Interviewer: How does a nanobody grip a helical surface where small hydrophobic side chains lie between acidic and basic ones? That is the problem posed by this STAS domain-containing protein.

The target sequence: MPPADRINLTEVEGVKVVRFHDRQLFDERTVREVAEQIAVSLPNDGSRIKMVLDFSDVSLISSTLLSKLILLQRRVDASHGKMRLCELSPVLQQVFRTSNLDRLFGIDRDLRSALEVLQLV

The starting nanobody: QLQLVESGGGLVQAGGSMRLSCAASGTIEKYLMGWHRQAPGKQRELVARILSKYTAYDDSVKGRFTISRDNTKNTVYLQMNSLKVEDTAVYYCAAEDVDDDEVFGYPDYWGQGTQVTVSS

Computed backbone of the complex, before any changes:
Amino acid sequence: MPPADRINLTEVEGVKVVRFHDRQLFDERTVREVAEQIAVSLPNDGSRIKMVLDFSDVSLISSTLLSKLILLQRRVDASHGKMRLCELSPVLQQVFRTSNLDRLFGIDRDLRSALEVLQLV
Amino acid sequence: QLQLVESGGGLVQAGGSMRLSCAASGTIEKYLMGWHRQAPGKQRELVARILSKYTAYDDSVKGRFTISRDNTKNTVYLQMNSLKVEDTAVYYCAAEDVDDDEVFGYPDYWGQGTQVTVSS
């Protein structure tokens, strides 16, 4: 039975770390449910958001997911927080480059690197 | 325009239980619904949220509070168990329209609040 949760959410020293249960974040329902689960987990009481999205198990993403990530980045910025993406496969890195989104997001090789960046703030 | 009315607050002894209700004037199924609280002299803080089948809780209430909803009655609930004096606050119901462009936004609608007082 597939898990009801689309993401695994943990916290490391005040940083929310999101991993995805689905290998492919492509179909509309999966992407919508991922966004919903992230949304309920975010504070909206003025708290600063520090988070990492860990793509280590993700092989494919859709343009719809990219749109949700843009909205999430805006929300994190509005909280005066910071968001990093990490563990992007070469294929996914190319998706970000061809979409001109590699300048919008902070991208690190791995989770450790992302956490180090977020601890400096 | 969605209107929210909280009820169920009052005085309760520490260790007790209480259930808050939030009646909405319209359909809540597609809204991100939440409970916030504000203690005297403190900023309003998030307590619990529900969207679709997903819920989330502040760490201070995990395992003690449960958010739920009944879409047919347009009502959201907060079941509060094992209450502590520090849970004393005004509790507010909130709703956020999570249209595609605002899924990670802020509440659009707030109730007027209901007082919860936990005595030792």

Designer: It has to combine close packing with suitable polar partners. All structures and outcomes here are computed predictions, not measurements. Numbering runs sequentially along each chain, without an antibody scheme, and each step mutates the incumbent, the best design so far.

Interviewer: What does glutamate in place of Gly105, in the binder's CDR3, do?

Designer: It ranks far worse. Glycine only grazes target Arg75, and the mutant has no reliable pose. The loop may need glycine's small size or backbone freedom.

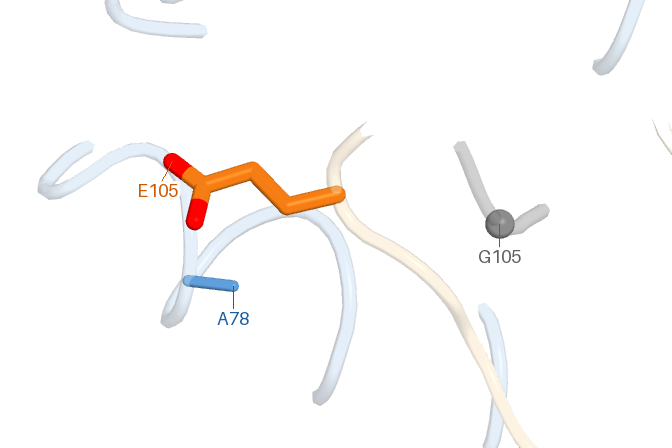
Glutamate (orange) in place of binder Gly105 (gray), overlaid on the earlier pose, with target Ala78 (blue). These views use one predicted model apiece and draw its polar contacts as dashes; only those that persist from model to model count as bonds in the text.

Interviewer: And isoleucine in place of Leu32, in CDR1?

Designer: Predicted binding is reduced. Leucine rests against target Ala39 and Val40, whereas isoleucine hardly reaches Ala39. Branching nearer the backbone probably fits less well.

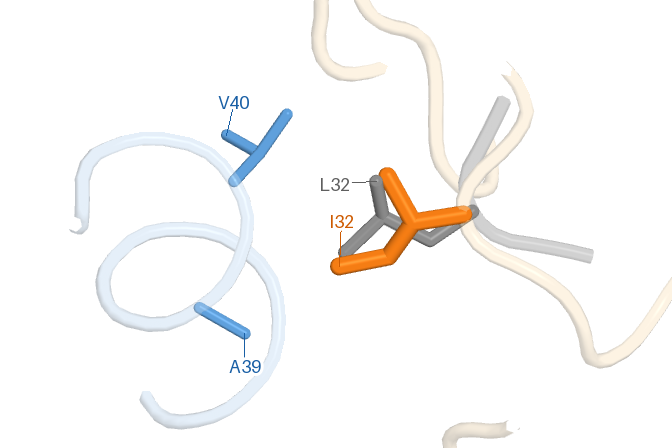
Isoleucine in place of Leu32, with target Ala39 and Val40.

Interviewer: In CDR2, what about threonine in place of Arg49?

Designer: That is predicted to be very damaging. Arginine hydrogen-bonds to the target backbone at Ala39 and Leu42 and lies against Val40. Threonine, presumably too short for that, yields no dependable pose.

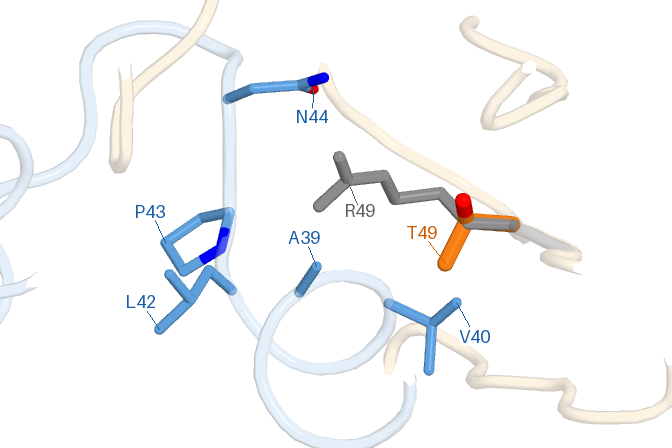
Threonine in place of Arg49, overlaid on the earlier pose, with target Ala39, Val40 and Leu42.

Interviewer: How does tryptophan in place of Phe104 fare in CDR3?

Designer: It ranks worse. Phenylalanine nestles among target Ala35, Ile38, Ala39, Leu42, Leu71, Leu72 and Arg75. Tryptophan, perhaps too bulky, only brushes Arg75, and binder Leu32 loses target Ala39.

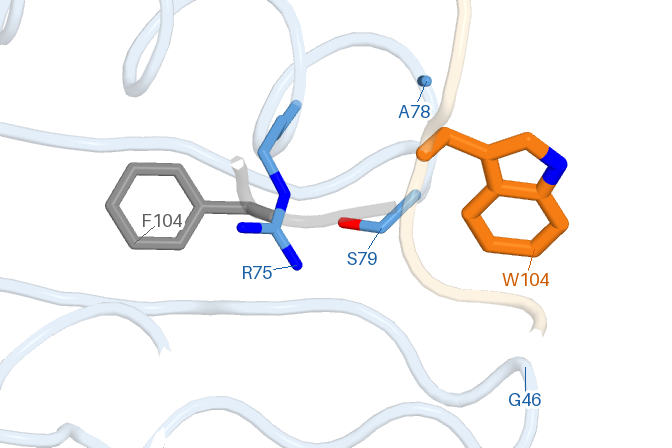
Tryptophan in place of Phe104, the old binder overlaid on the new pose, with target Arg75 and Ala78.

Interviewer: And arginine in place of Phe104?

Designer: This is predicted to improve binding, and it becomes the incumbent. Arginine leaves the hydrophobic patch and merely skims target Ala78. Binder Ser52 gains a hydrogen bond to target Glu36, while binder Glu96 gains one to target Asn44 and a salt bridge to Arg75. Binder Leu32 and Tyr106 lose target Val40 and Arg75, respectively. The benefit seems to come from the new polar contacts, since tryptophan also leaves the patch but gains none.

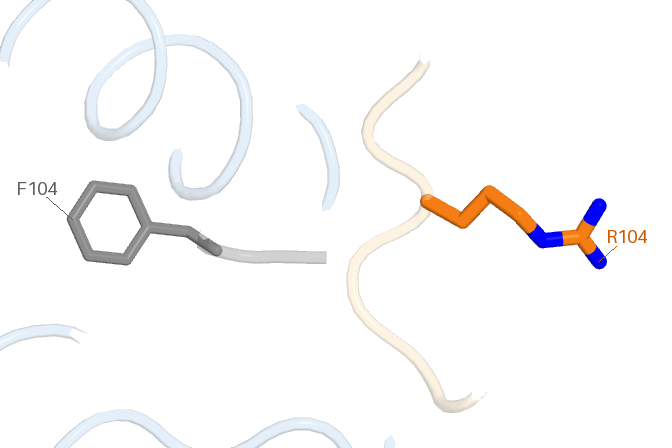
Arginine in place of Phe104, the old binder overlaid on the new pose, with no target residue near enough to draw.

Interviewer: Next door, what of proline in place of Val103?

Designer: The predicted effect is positive, so proline is carried forward. Both residues lie against target Arg74 and Arg75, but binder Asp101 adds a backbone hydrogen bond to target Arg74. Proline's ring may hold the loop in a useful shape.

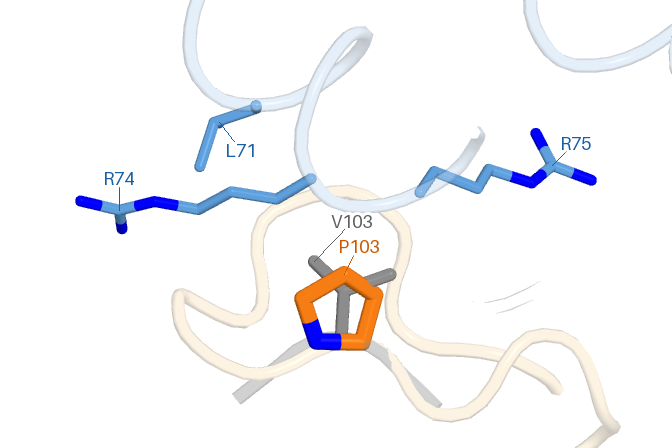
Proline in place of Val103, with target Leu71, Arg74 and Arg75.

Interviewer: What happens now with phenylalanine in place of Arg104?

Designer: It ranks worse, and arginine stays. The pose shifts as phenylalanine refills the hydrophobic patch, and binder Asp100 pairs with target Lys68. However, binder Arg49 and Ser52 lose hydrogen bonds to the target's Val40 backbone and Glu36, and framework Leu46 leaves target Asp45. Filling the patch apparently costs more than it returns.

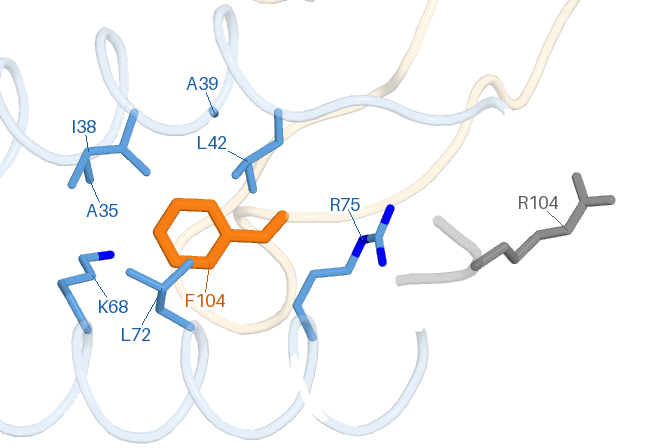
Phenylalanine in place of Arg104, the old binder overlaid on the new pose, with target Ile38, Leu42 and Leu72.

Interviewer: What about tyrosine in place of Ala56, in CDR2?

Designer: It is predicted to impair binding. Alanine touches target Val40, and tyrosine reaches Ser41 too. Binder Leu32 and Arg49 also gain contacts, but Leu46 loses target Asp45. The larger ring may nudge the framework away.

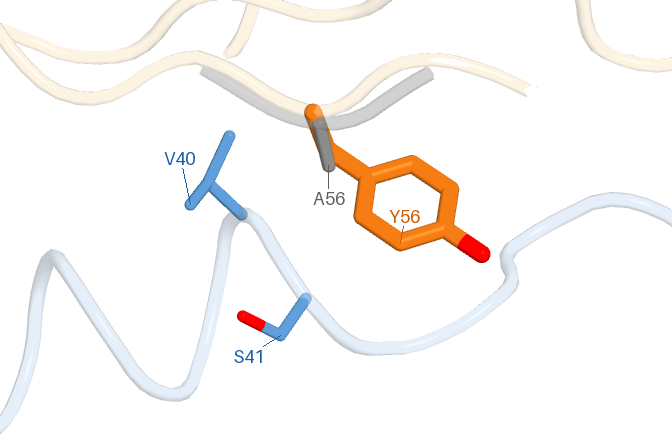
Tyrosine in place of Ala56, with target Val40 and Ser41.

Interviewer: And glycine in place of Tyr106, in CDR3?

Designer: This mutation is predicted to be advantageous and joins the incumbent. Tyrosine only skirts target Asn44, Asp45 and Gly46, and glycine just grazes Asn44. Elsewhere, binder Leu32, Val98 and Asp99 now settle against target Val40, Ala39 and Leu71, respectively. Removing an underused ring plausibly lets them approach.

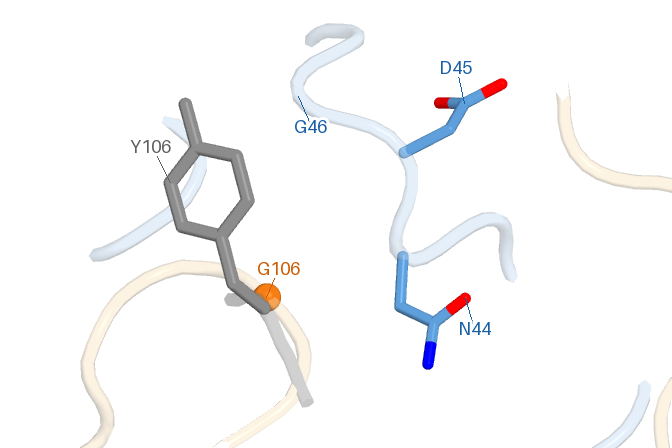
Glycine in place of Tyr106, with target Asn44, Asp45 and Gly46.

Interviewer: In this altered loop, how does glutamate in place of Gly105 do?

Designer: Predicted binding is sharply reduced. Either residue makes only glancing contact around target Gly46 and Ala78. Yet binder Leu46 loses target Asp45, while binder Arg49 loses its hydrogen bond to target Val40 and binder Leu51 its packing there. Both versions of the loop seem to need this glycine.

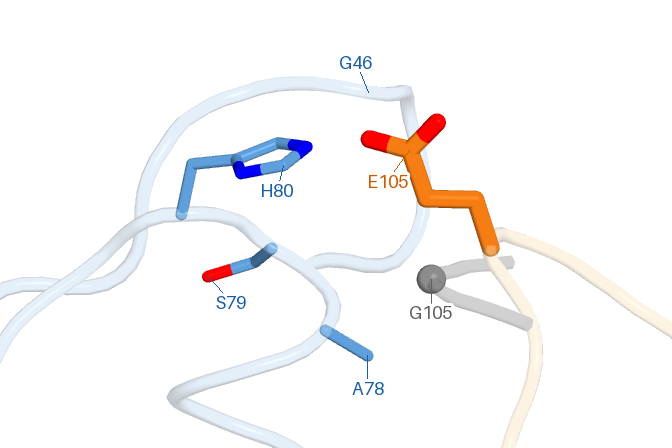
Glutamate in place of Gly105, with target Gly46, Ala78, Ser79 and His80.

Interviewer: Further along CDR3, what of glutamate in place of Pro107?

Designer: The predicted effect is strongly negative. Glutamate keeps proline's contact with target Asn44 and adds a hydrogen bond, but binder Arg49 and Leu46 lose their hold on target Val40 and Asp45. The new bond apparently cannot offset that.

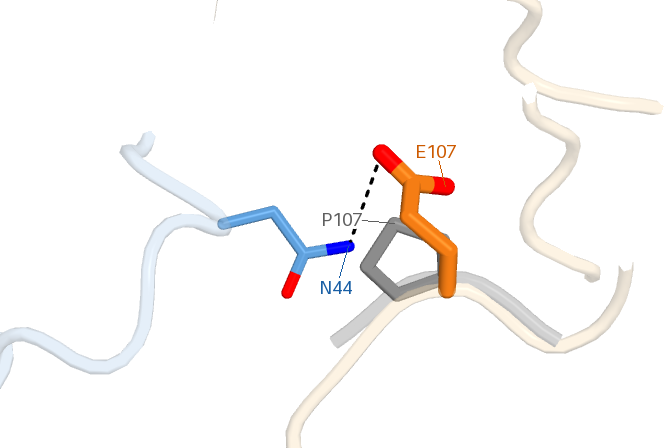
Glutamate in place of Pro107, with target Asn44.

Interviewer: What does leucine in place of Tyr54 do in CDR2?

Designer: It ranks worse. Tyrosine covers target Glu33, Glu36, Gln37 and Val40 and hydrogen-bonds to the Ala4 backbone. Leucine gives up Glu33 and Ala4, and binder Ser52 loses target Glu36. A broad, flat ring probably suits this helix face better.

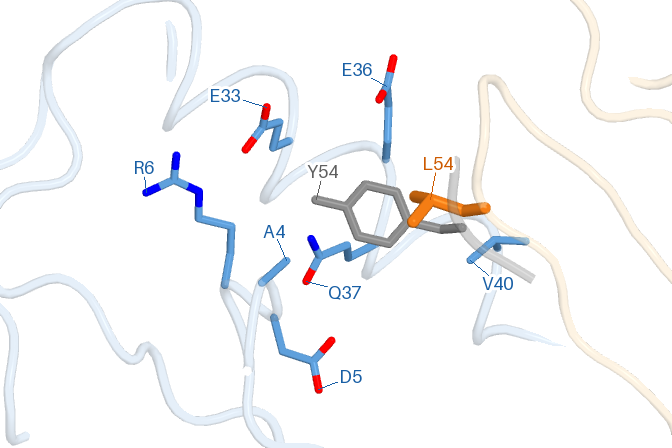
Leucine in place of Tyr54, with target Ala4, Glu33, Glu36, Gln37 and Val40.

Interviewer: And leucine in place of Pro107?

Designer: That step is predicted to be highly damaging. Both residues sit against target Asn44, so the contacts do not explain it. With glutamate also faring badly, proline's backbone constraint may be what matters.

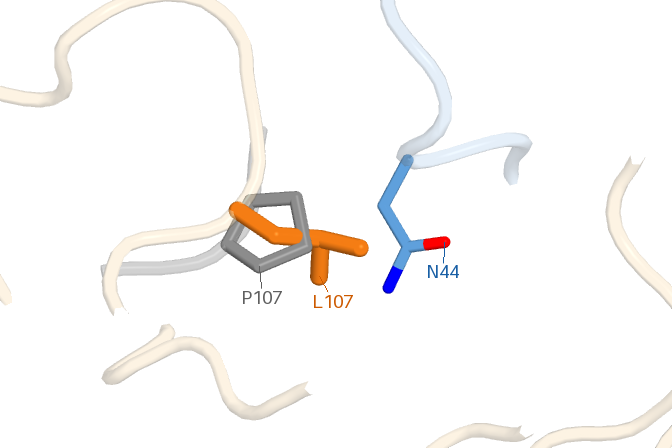
Leucine in place of Pro107, with target Asn44.

Interviewer: How about histidine in place of Leu32?

Designer: It ranks far worse. Leucine leans on target Val40, while histidine leaves the binder without a trustworthy placement. A polar ring probably matches this hydrophobic spot poorly.

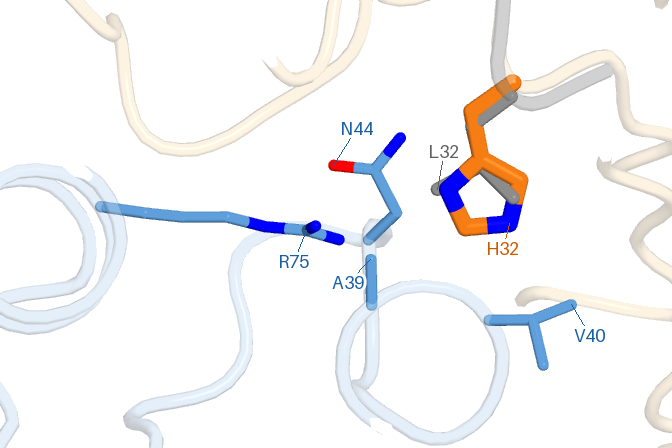
Histidine in place of Leu32, with target Ala39, Val40, Asn44 and Arg75.

Interviewer: And phenylalanine in place of Tyr54?

Designer: It is predicted to be tolerated, ranking about level, so the incumbent keeps tyrosine. The ring still covers target Glu33, Glu36, Gln37 and Val40 without the bond to Ala4, suggesting that the hydroxyl is dispensable.

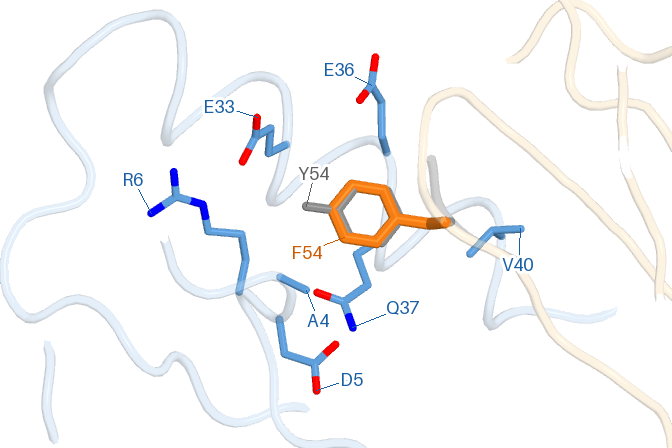
Phenylalanine in place of Tyr54, with target Ala4, Glu33, Glu36, Gln37 and Val40.

Interviewer: What comes of valine in place of Pro103?

Designer: Predicted binding is reduced. Proline by now touches target Ala78 as well as Arg74 and Arg75. Valine misses Ala78, and binder Asp99 leaves target Leu71, although binder Leu46 and Lys53 gain contacts. This again suggests that proline shapes the loop.

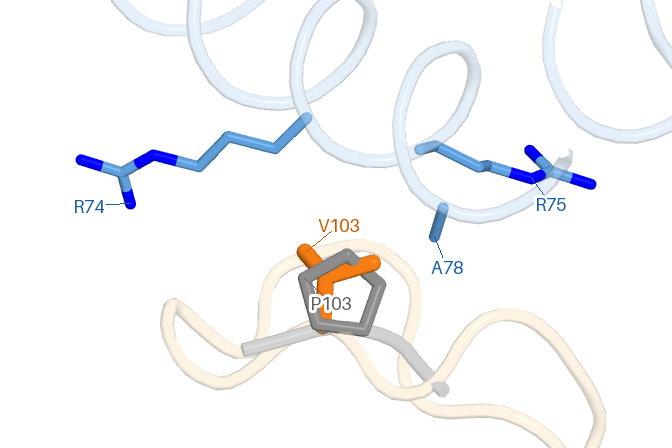
Valine in place of Pro103, with target Arg74, Arg75 and Ala78.

Interviewer: Which design ranks best overall?

Designer: The one carrying Pro103, Arg104 and Gly106. It ranks far better than the start, and its interface is predicted with confidence.

Its sequence: QLQLVESGGGLVQAGGSMRLSCAASGTIEKYLMGWHRQAPGKQRELVARILSKYTAYDDSVKGRFTISRDNTKNTVYLQMNSLKVEDTAVYYCAAEDVDDDEPRGGPDYWGQGTQVTVSS

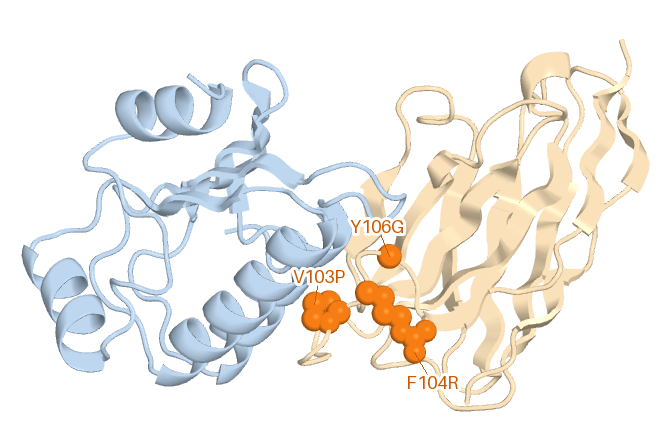
The final complex, with the target pale blue, the binder pale orange and the side chains that differ from the start as orange spheres.

Interviewer: So what does this target want from a binder?

Designer: Around target Val40, the predictions favor leucine at binder position 32, a long arginine at 49 to reach the backbone, an aromatic ring at 54 and a small residue at 56. Polar contacts flank this core: binder Ser52 and Lys53 meet target Glu36 and Glu33, while binder Glu96, Asp99 and Asp101 pair with target Arg75, Lys68 and Arg74.

In CDR3 they favor prolines at 103 and 107, glycines at 105 and 106, and arginine at 104, apparently for the way these arrange the loop. They disfavor aromatic residues at 104, glutamate at 105, isoleucine or histidine at 32, and local gains that pull binder Leu46 or Arg49 off the target.